# Side-chain replacements in a nanobody against UPF0125 protein NCTC12871_01173

The target, UPF0125 protein NCTC12871_01173 from Pseudomonadota: MSDIRITIAYALPKRHFLKSYTVSEGTTVEEAILHSKLLEKFPNIDLHKNKVGIFSRPVTLKDTVNNGDRIEIYRPLLADPREIRRQRAKEQAMNS

The starting nanobody, numbered sequentially along the chain: QVQLVESGGGLVQAGGSLKVSCAASGRITSSNPMAWFRQAPGKEREFVSGIVGGYSAHYADSVKGRFTISRDNTKNTVSLQMDSLKPEDTAVYYCAAAAEFVPPREWARKMDYWGQGTQVTVSS

Predicted structure:
Amino acid sequence: MSDIRITIAYALPKRHFLKSYTVSEGTTVEEAILHSKLLEKFPNIDLHKNKVGIFSRPVTLKDTVNNGDRIEIYRPLLADPREIRRQRAKEQAMNS
Amino acid sequence: QVQLVESGGGLVQAGGSLKVSCAASGRITSSNPMAWFRQAPGKEREFVSGIVGGYSAHYADSVKGRFTISRDNTKNTVSLQMDSLKPEDTAVYYCAAAAEFVPPREWARKMDYWGQGTQVTVSS
């Protein structure tokens, strides 16, 4: 059982989050994101809605990460005007 | 400050099933691990199962395949469905939670909040 290094990225309209973490081998995408405390810093992220990827390839929250992976959290795809308005309000709260 | 209240314990025959639940009050989110421990008479308290987030459930080897942990993050309630119960499962079952994220391999030793426990008795 060994530690590995990963990076988590989340791009915002006017800034981005990019930070590296040490996690244990066998850590899942969900566990890595929770470990990073990203959800405390950006409360608008909802892992039921935001898709995730590794090096631009879609992955699931259950997938394990490997050494050197960059986990990417994508903004939700919005097609409903009401949801577009709600998402913009959440993003505005994050741009502080 | 987090308070944990267990419910659902009782007496059941070997081979039967029982569900225990734990309601958390105070500041706790899906990022806070919640877990079940148990303590049988004359034994040390041991980790049974824990969960963080929506998909990160973990089990002690002695209960894998028989117990299922689930969590309702909207109500901060964690439940343990216990199937195929054996007399060896007889114990006081405690709900526990961590004040912050703790990796699963550390759950057995890094819980911050504890419930009062609920008795589960499995008769032969």

Every structure and binding effect described here is a computed prediction, not a measurement.

## CDR3 and CDR2 at the target's helix

How does the starting design respond to Phe101→Gln in CDR3? The variant scores far below it. The binder's Phe101 rests against Leu34 and His35 on a target helix, whereas with glutamine the complex has no reliable predicted arrangement. A flexible, polar amide is probably a poor substitute for a broad ring on this partly hydrophobic surface. The starting design remains the current lead.

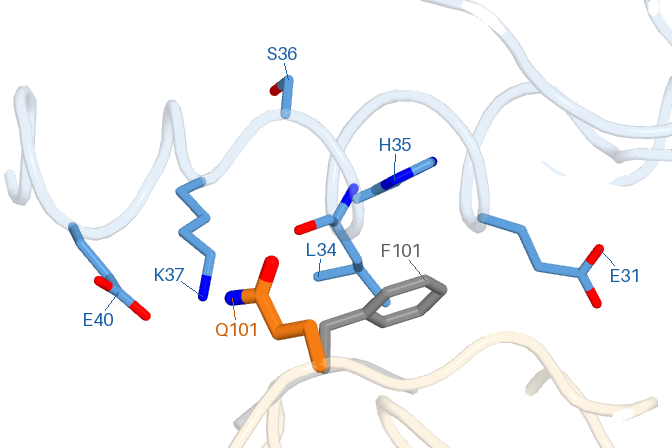
Phe101→Gln, overlaid on the earlier design's pose near target Glu31, Leu34, His35 and Lys37, with the old side chain gray, the new one orange and the target's residues blue. Throughout, dashed lines are the polar contacts of just the one model drawn; some don't hold up in repeat predictions, and the text doesn't count them.

What follows from Tyr55→Phe/Ser56→Asn in CDR2? The pair is predicted to be severely damaging and is dropped. In the current lead, both binder residues make backbone hydrogen bonds to target Glu30. Tyr55 also lies against the target's Glu30, Leu61 and Lys62, while Ser56 hydrogen-bonds to Glu30 and Glu31. The variant cannot be placed with confidence, and this trial alone cannot say whether the lost tyrosine hydroxyl or the larger residue at 56 is responsible.

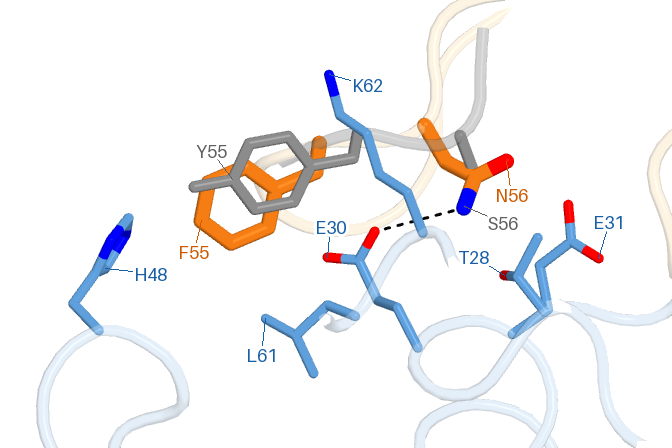
Tyr55→Phe/Ser56→Asn, shown with target Thr28, Glu30, Glu31, Leu61 and Lys62.

And Ser56→Thr on its own? It scores below the current lead, again without a dependable pose. Threonine keeps the hydroxyl that serine offers to the target's glutamates but adds a methyl group beside it. The binder's Ser56 sits directly against target Glu31, so that branch may crowd the site or turn the hydroxyl away from its partners. Serine stays.

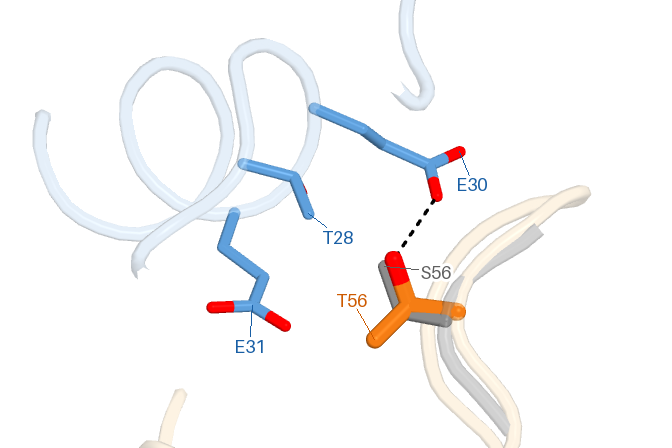
Ser56→Thr, shown with target Thr28, Glu30 and Glu31.

## Binder positions 53 and 54 and their surroundings

What is the effect of Gly54→Glu in CDR2? This replacement is predicted to be advantageous. Glycine offers only a backbone hydrogen bond to target Glu30. Glutamate keeps that bond and reaches His48 in a target loop, lying against it and hydrogen-bonding to it, while the binder's Ser56 gains a hydrogen bond to target Thr28. A carboxylate is a natural partner for a histidine ring, and the added contacts plausibly account for the gain. The Glu54 design becomes the current lead.

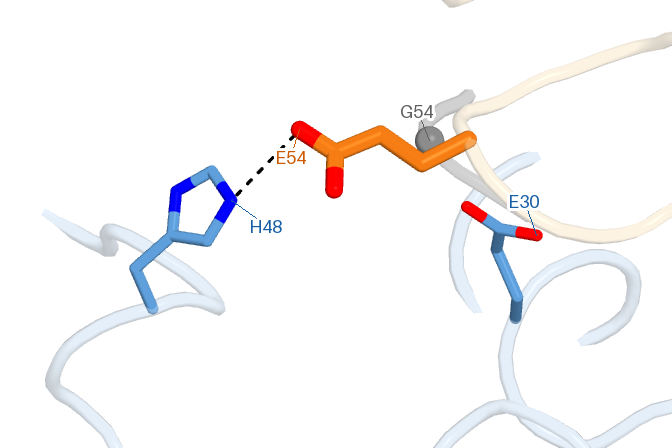
Gly54→Glu, shown with target Glu30 and His48.

How does Ser31→Leu/Glu54→Arg, spanning CDR1 and CDR2, compare? It scores below the current lead and is not kept. The binder's Ser31 only grazes target Leu34, and leucine there settles against target Leu39. Arg54 preserves the backbone bond to target Glu30 and both the packing and the hydrogen bonding with His48. The binder's Ser56 trades its bond to target Thr28 for one to Glu31.

These contacts do not clearly explain the decline. Reversing the charge beside His48 could matter, but it cannot be separated from the CDR1 replacement.

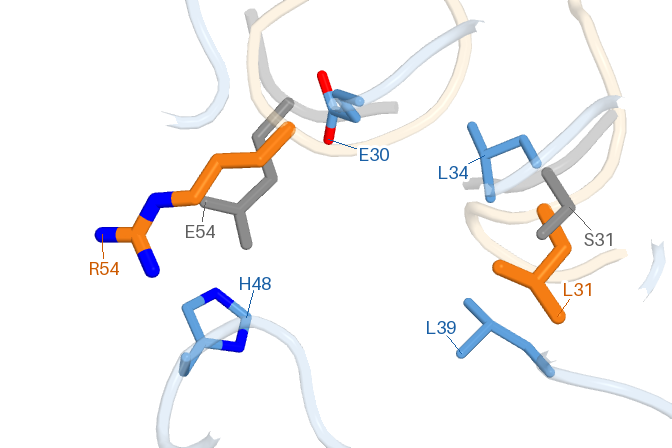
Ser31→Leu/Glu54→Arg, shown with target Glu30, Leu34, Leu39 and His48.

What does Ser31→Arg/Gly53→Asp do? The variant falls far below the current lead, which stays unchanged. The binder's Ser31 and Gly53 both skim target Leu34, and Gly53 also comes close to Glu30. After the replacements, no trustworthy pose emerges. Aspartate would put bulk and negative charge near a target glutamate, and arginine would bring a long charged chain toward a leucine, so either could be at fault.

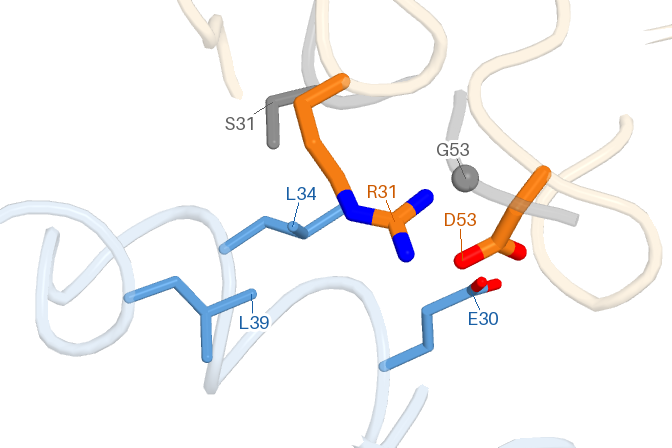
Ser31→Arg/Gly53→Asp, overlaid on the earlier design's pose, with target Glu30, Leu34 and Leu39.

How does Gly53→His/Glu100→Trp fare? It is predicted to be heavily damaging and is set aside. The binder's Glu100, in CDR3, forms a salt bridge with target Lys37, which tryptophan cannot make. Histidine meanwhile introduces a ring where Gly53 passes close to the target helix. The variant's placement is uncertain, and the trial does not distinguish between these possible costs.

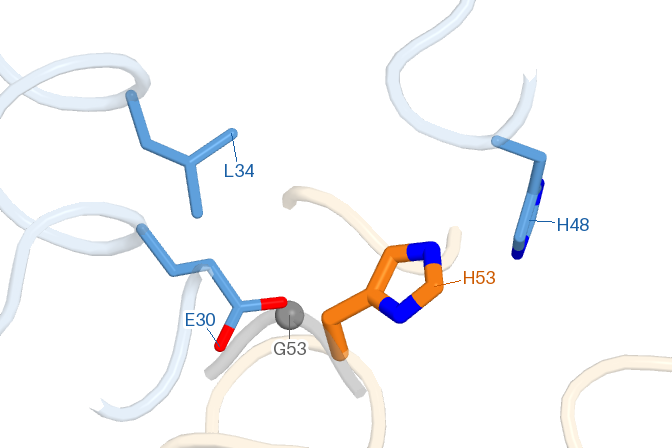
Gly53→His from this pair, overlaid on the earlier design's pose, with target Glu30, Leu34 and His48.

## CDR3 and the target's strand

What comes of Ala57→Thr/Pro104→Phe, in CDR2 and CDR3 respectively? The pair scores above the current lead, and both replacements are carried forward. Neither alanine nor threonine at binder position 57 makes a lasting contact with the target. Pro104 lies against target Glu31, but phenylalanine only brushes that residue, and the binder's Val52 now packs against it.

The contacts offer little explanation for the improvement. Removing proline's backbone constraint might let CDR3 settle differently, but neither replacement can take the credit alone.

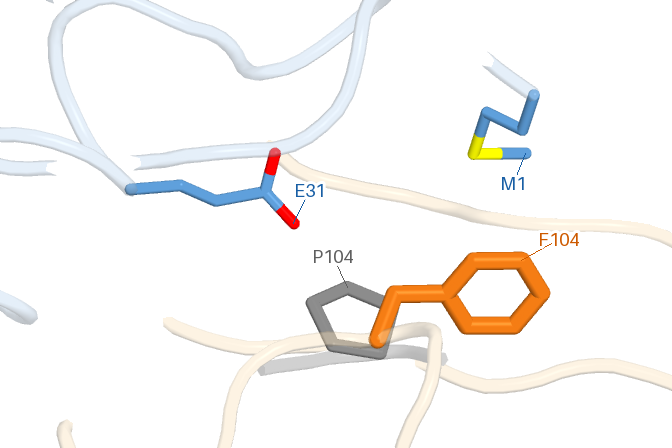
Pro104→Phe from this pair, shown with target Met1 and Glu31.

What happens with Arg105→Trp in CDR3? The replacement is predicted to be advantageous, giving a new current lead. Arginine forms a salt bridge with target Asp3 and a hydrogen bond to Ser24. Tryptophan gives these up and lies against Val23 and Ser24 on a target strand. Next door, the binder's Phe104 gains packing with target Ser24 and Gly26, and its His58 gains packing with target Glu31.

A salt bridge exposed to water often contributes little, whereas a large ring can bury a good deal of surface. The likely reading is that adjacent aromatic residues cover this strand and loop better than the earlier arrangement does.

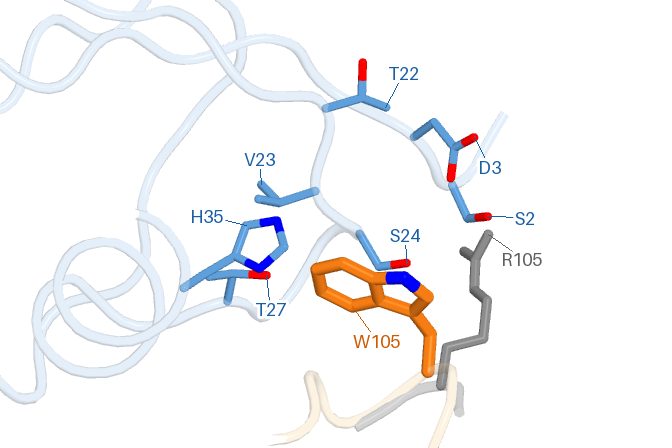
Arg105→Trp, shown with target Asp3, Thr22, Val23 and Ser24.

Where does Arg109→Lys, farther along CDR3, leave the design? It is predicted to be tolerated, scoring about level with the current lead. Neither side chain at this binder position engages the target consistently, and both are positively charged, so the interface probably changes little. Arg109 is retained.

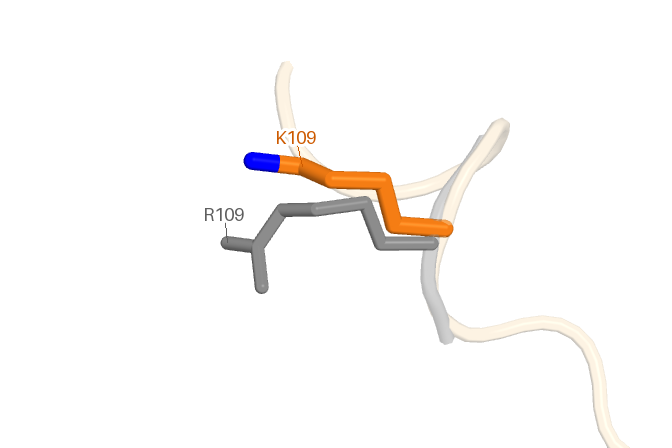
Arg109→Lys, with no target residue close enough to be drawn.

## Around target Glu30, Glu31 and Leu34

What is the result of Gly53→Pro in CDR2? It scores far below the current lead and is discarded. The binder's Gly53 has only a glancing contact with target Glu30, yet with proline the model finds no convincing placement. Proline adds bulk and restricts the backbone just before residues 54 to 56, which all make backbone hydrogen bonds to Glu30. Glycine may be valuable for the shape it allows this loop to take.

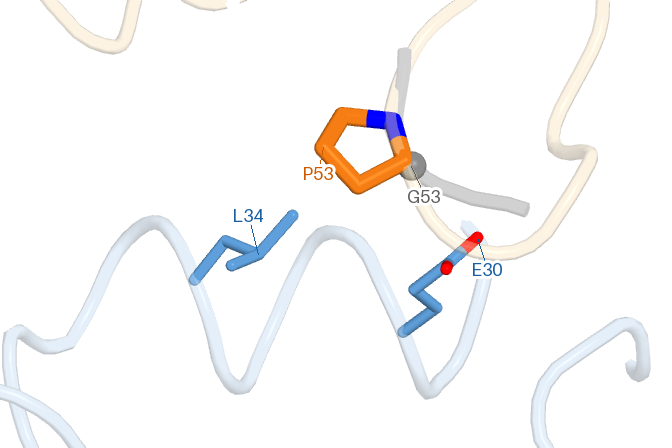
Gly53→Pro, overlaid on the earlier design's pose, with target Glu30 and Leu34.

How does His58→Gln, also in CDR2, turn out? The predicted damage is large, so histidine stays. The binder's His58 both hydrogen-bonds to target Glu31 and rests against it. Glutamine holds no persistent contact with the target, and new packing between binder Val52 and target Leu34 does not make up the difference. Although glutamine can donate hydrogen bonds, the more rigid histidine ring appears to present its donor in a better position.

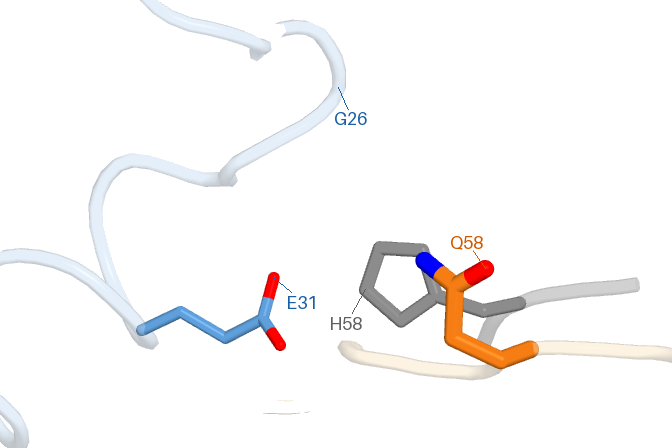
His58→Gln, shown with target Gly26 and Glu31.

What about Gly53→His as a single replacement? This variant lands far below the current lead and is not adopted. The binder's glycine sits just within reach of target Glu30, while the histidine version yields no credible pose. Histidine is therefore enough to do the predicted damage in this design, and the earlier result with Glu100→Trp says little about position 100. Aspartate, proline and histidine differ greatly in chemistry, which suggests that position 53 needs glycine's small size or backbone freedom.

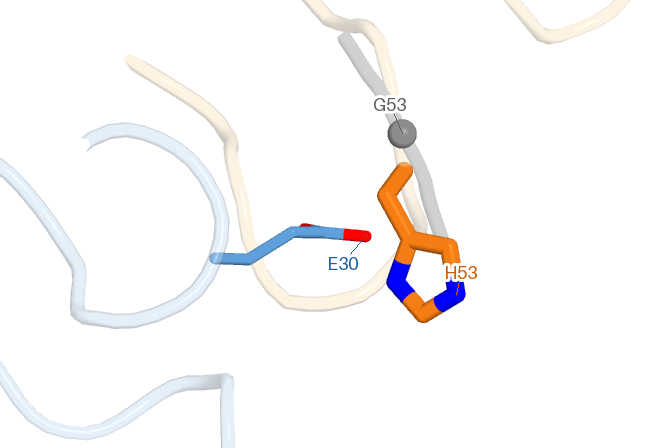
Gly53→His, overlaid on the earlier design's pose, with target Glu30.

How does the current lead take Phe101→Leu in CDR3? The replacement is predicted to be strongly damaging, and Phe101 is kept. Leucine still lies against target Leu34 and His35, and the binder's Pro103 even gains contact with His35, so the contacts alone do not explain the loss. Taken with the glutamine trial, the result suggests that hydrophobicity is not enough here. The size and flat face of an aromatic ring may be what fits this part of the helix.

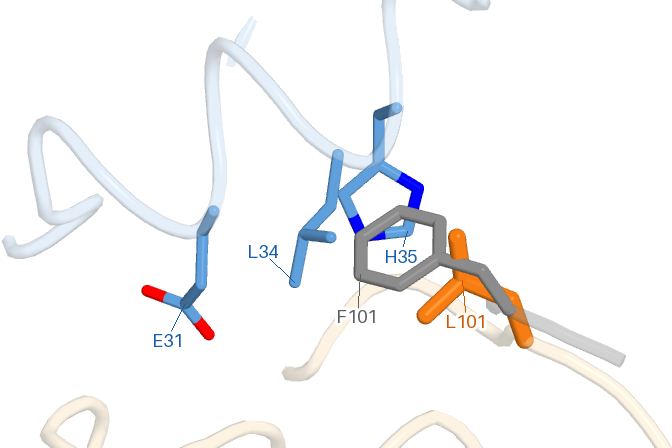
Phe101→Leu, shown with target Glu31, Leu34 and His35.

## The target loops near the helix

What does Tyr55→Met in CDR2 bring? It scores below the current lead, so tyrosine remains. Methionine keeps the backbone hydrogen bond to target Glu30 and still meets Leu61 and Lys62, but it loses tyrosine's packing against Glu30. A narrow, flexible chain seems less able than a ring to span the helix and the loop together.

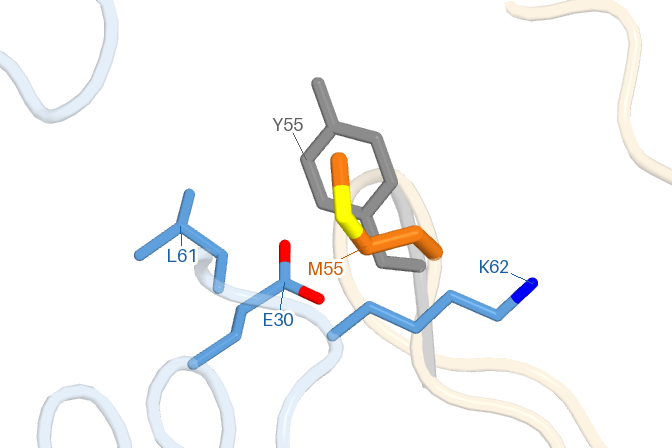
Tyr55→Met, shown with target Glu30, Leu61 and Lys62.

What is the outcome of Phe104→Ser in CDR3? It is predicted to be damaging and is not carried forward. The binder's Phe104 covers target Ser24, Gly26 and Thr27, whereas serine hydrogen-bonds to target Glu31, including through the backbone. The binder's Trp105 gains contact with target His35, but its Ser56 and His58 both lose their packing against Glu31. The new hydrogen bonding apparently fails to repay the lost surface coverage. This supports a role for the ring at 104, at least with Trp105 beside it.

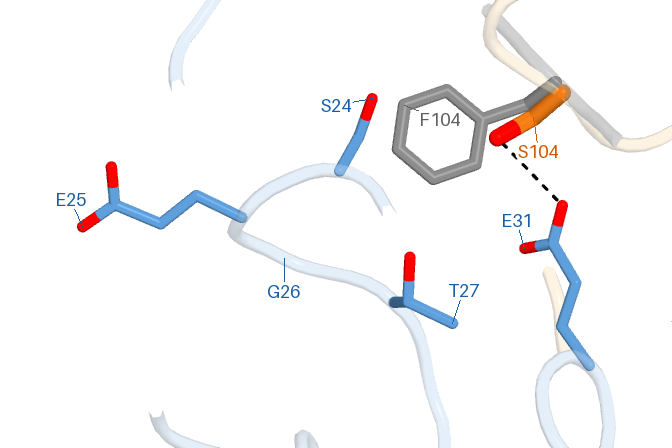
Phe104→Ser, shown with target Ser24, Gly26, Thr27 and Glu31.

How does Tyr55→Phe behave by itself? It is predicted to be tolerated, with no clear gain or loss, and the current lead keeps Tyr55. Phenylalanine reproduces the backbone bond to target Glu30 and the packing against Glu30, Leu61 and Lys62, so the hydroxyl looks dispensable. That points toward Ser56→Asn as the main problem in the earlier pair, although that trial was made on the starting design.

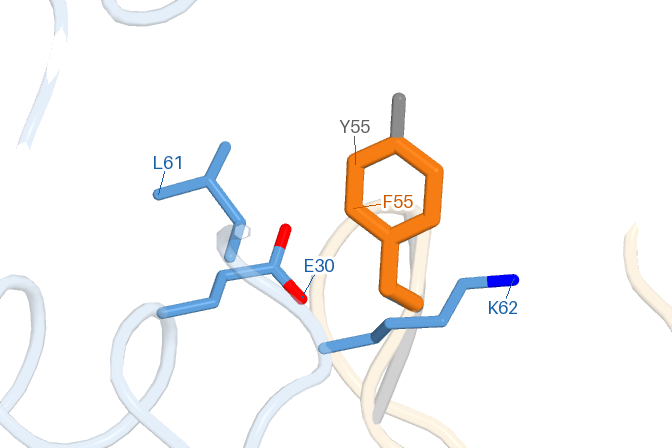
Tyr55→Phe, shown with target Glu30, Leu61 and Lys62.

And how does Tyr55→Leu compare? The variant scores below the current lead and is left behind. Like methionine, leucine retains the backbone bond to target Glu30 and the contacts with Leu61 and Lys62, while losing the packing against Glu30. Both aromatic residues keep that packing and both aliphatic ones lose it, which suggests that the ring is what matters at binder position 55.

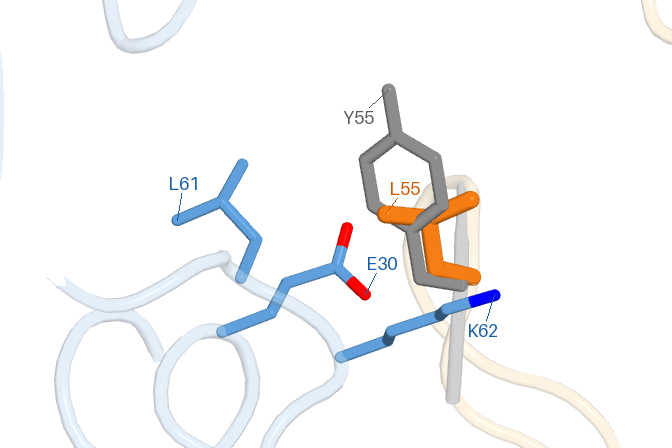
Tyr55→Leu, shown with target Glu30, Leu61 and Lys62.

## The interface as a whole

The best design carries Gly54→Glu/Ala57→Thr/Pro104→Phe/Arg105→Trp. It scores far above the starting nanobody, and its interface is predicted with confidence.

Its sequence: QVQLVESGGGLVQAGGSLKVSCAASGRITSSNPMAWFRQAPGKEREFVSGIVGEYSTHYADSVKGRFTISRDNTKNTVSLQMDSLKPEDTAVYYCAAAAEFVPFWEWARKMDYWGQGTQVTVSS

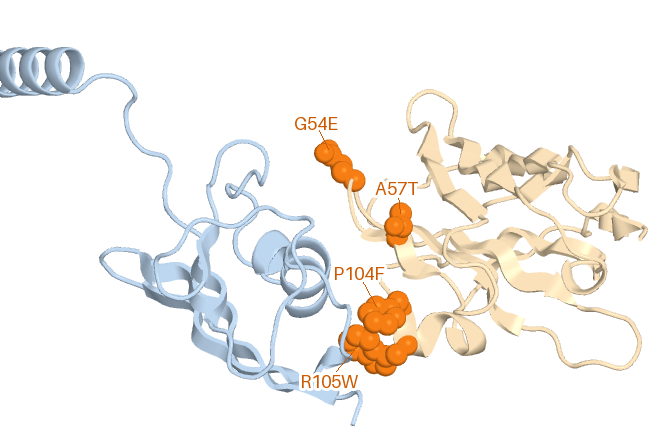
The whole final complex, with the target pale blue, the binder pale orange and the side chains that differ from the start as orange spheres.

Against this target, the predictions favor a closely fitted CDR2 around the helix residues Glu30 and Glu31. Binder residues 54 to 56 make backbone hydrogen bonds to Glu30, and Val52 rests against Glu31. Position 54 does best with glutamate, which reaches target His48, and position 55 with tyrosine or phenylalanine, spanning target Glu30, Leu61 and Lys62. The small Ser56 hydrogen-bonds to target Thr28 and Glu30, while His58 holds Glu31.

In CDR3, the predictions favor aromatic rings: Phe101 against target Leu34 and His35, Phe104 over Ser24, Gly26 and Thr27, and Trp105 along Val23 and Ser24. Binder position 109, away from the target, accepts arginine or lysine.

The predictions argue against replacing the binder's Gly53, enlarging Ser56 or exchanging His58 for glutamine. They also disfavor giving up the rings at 55, 101 and 104, even for a side chain that keeps many of the same neighbors or adds a hydrogen bond.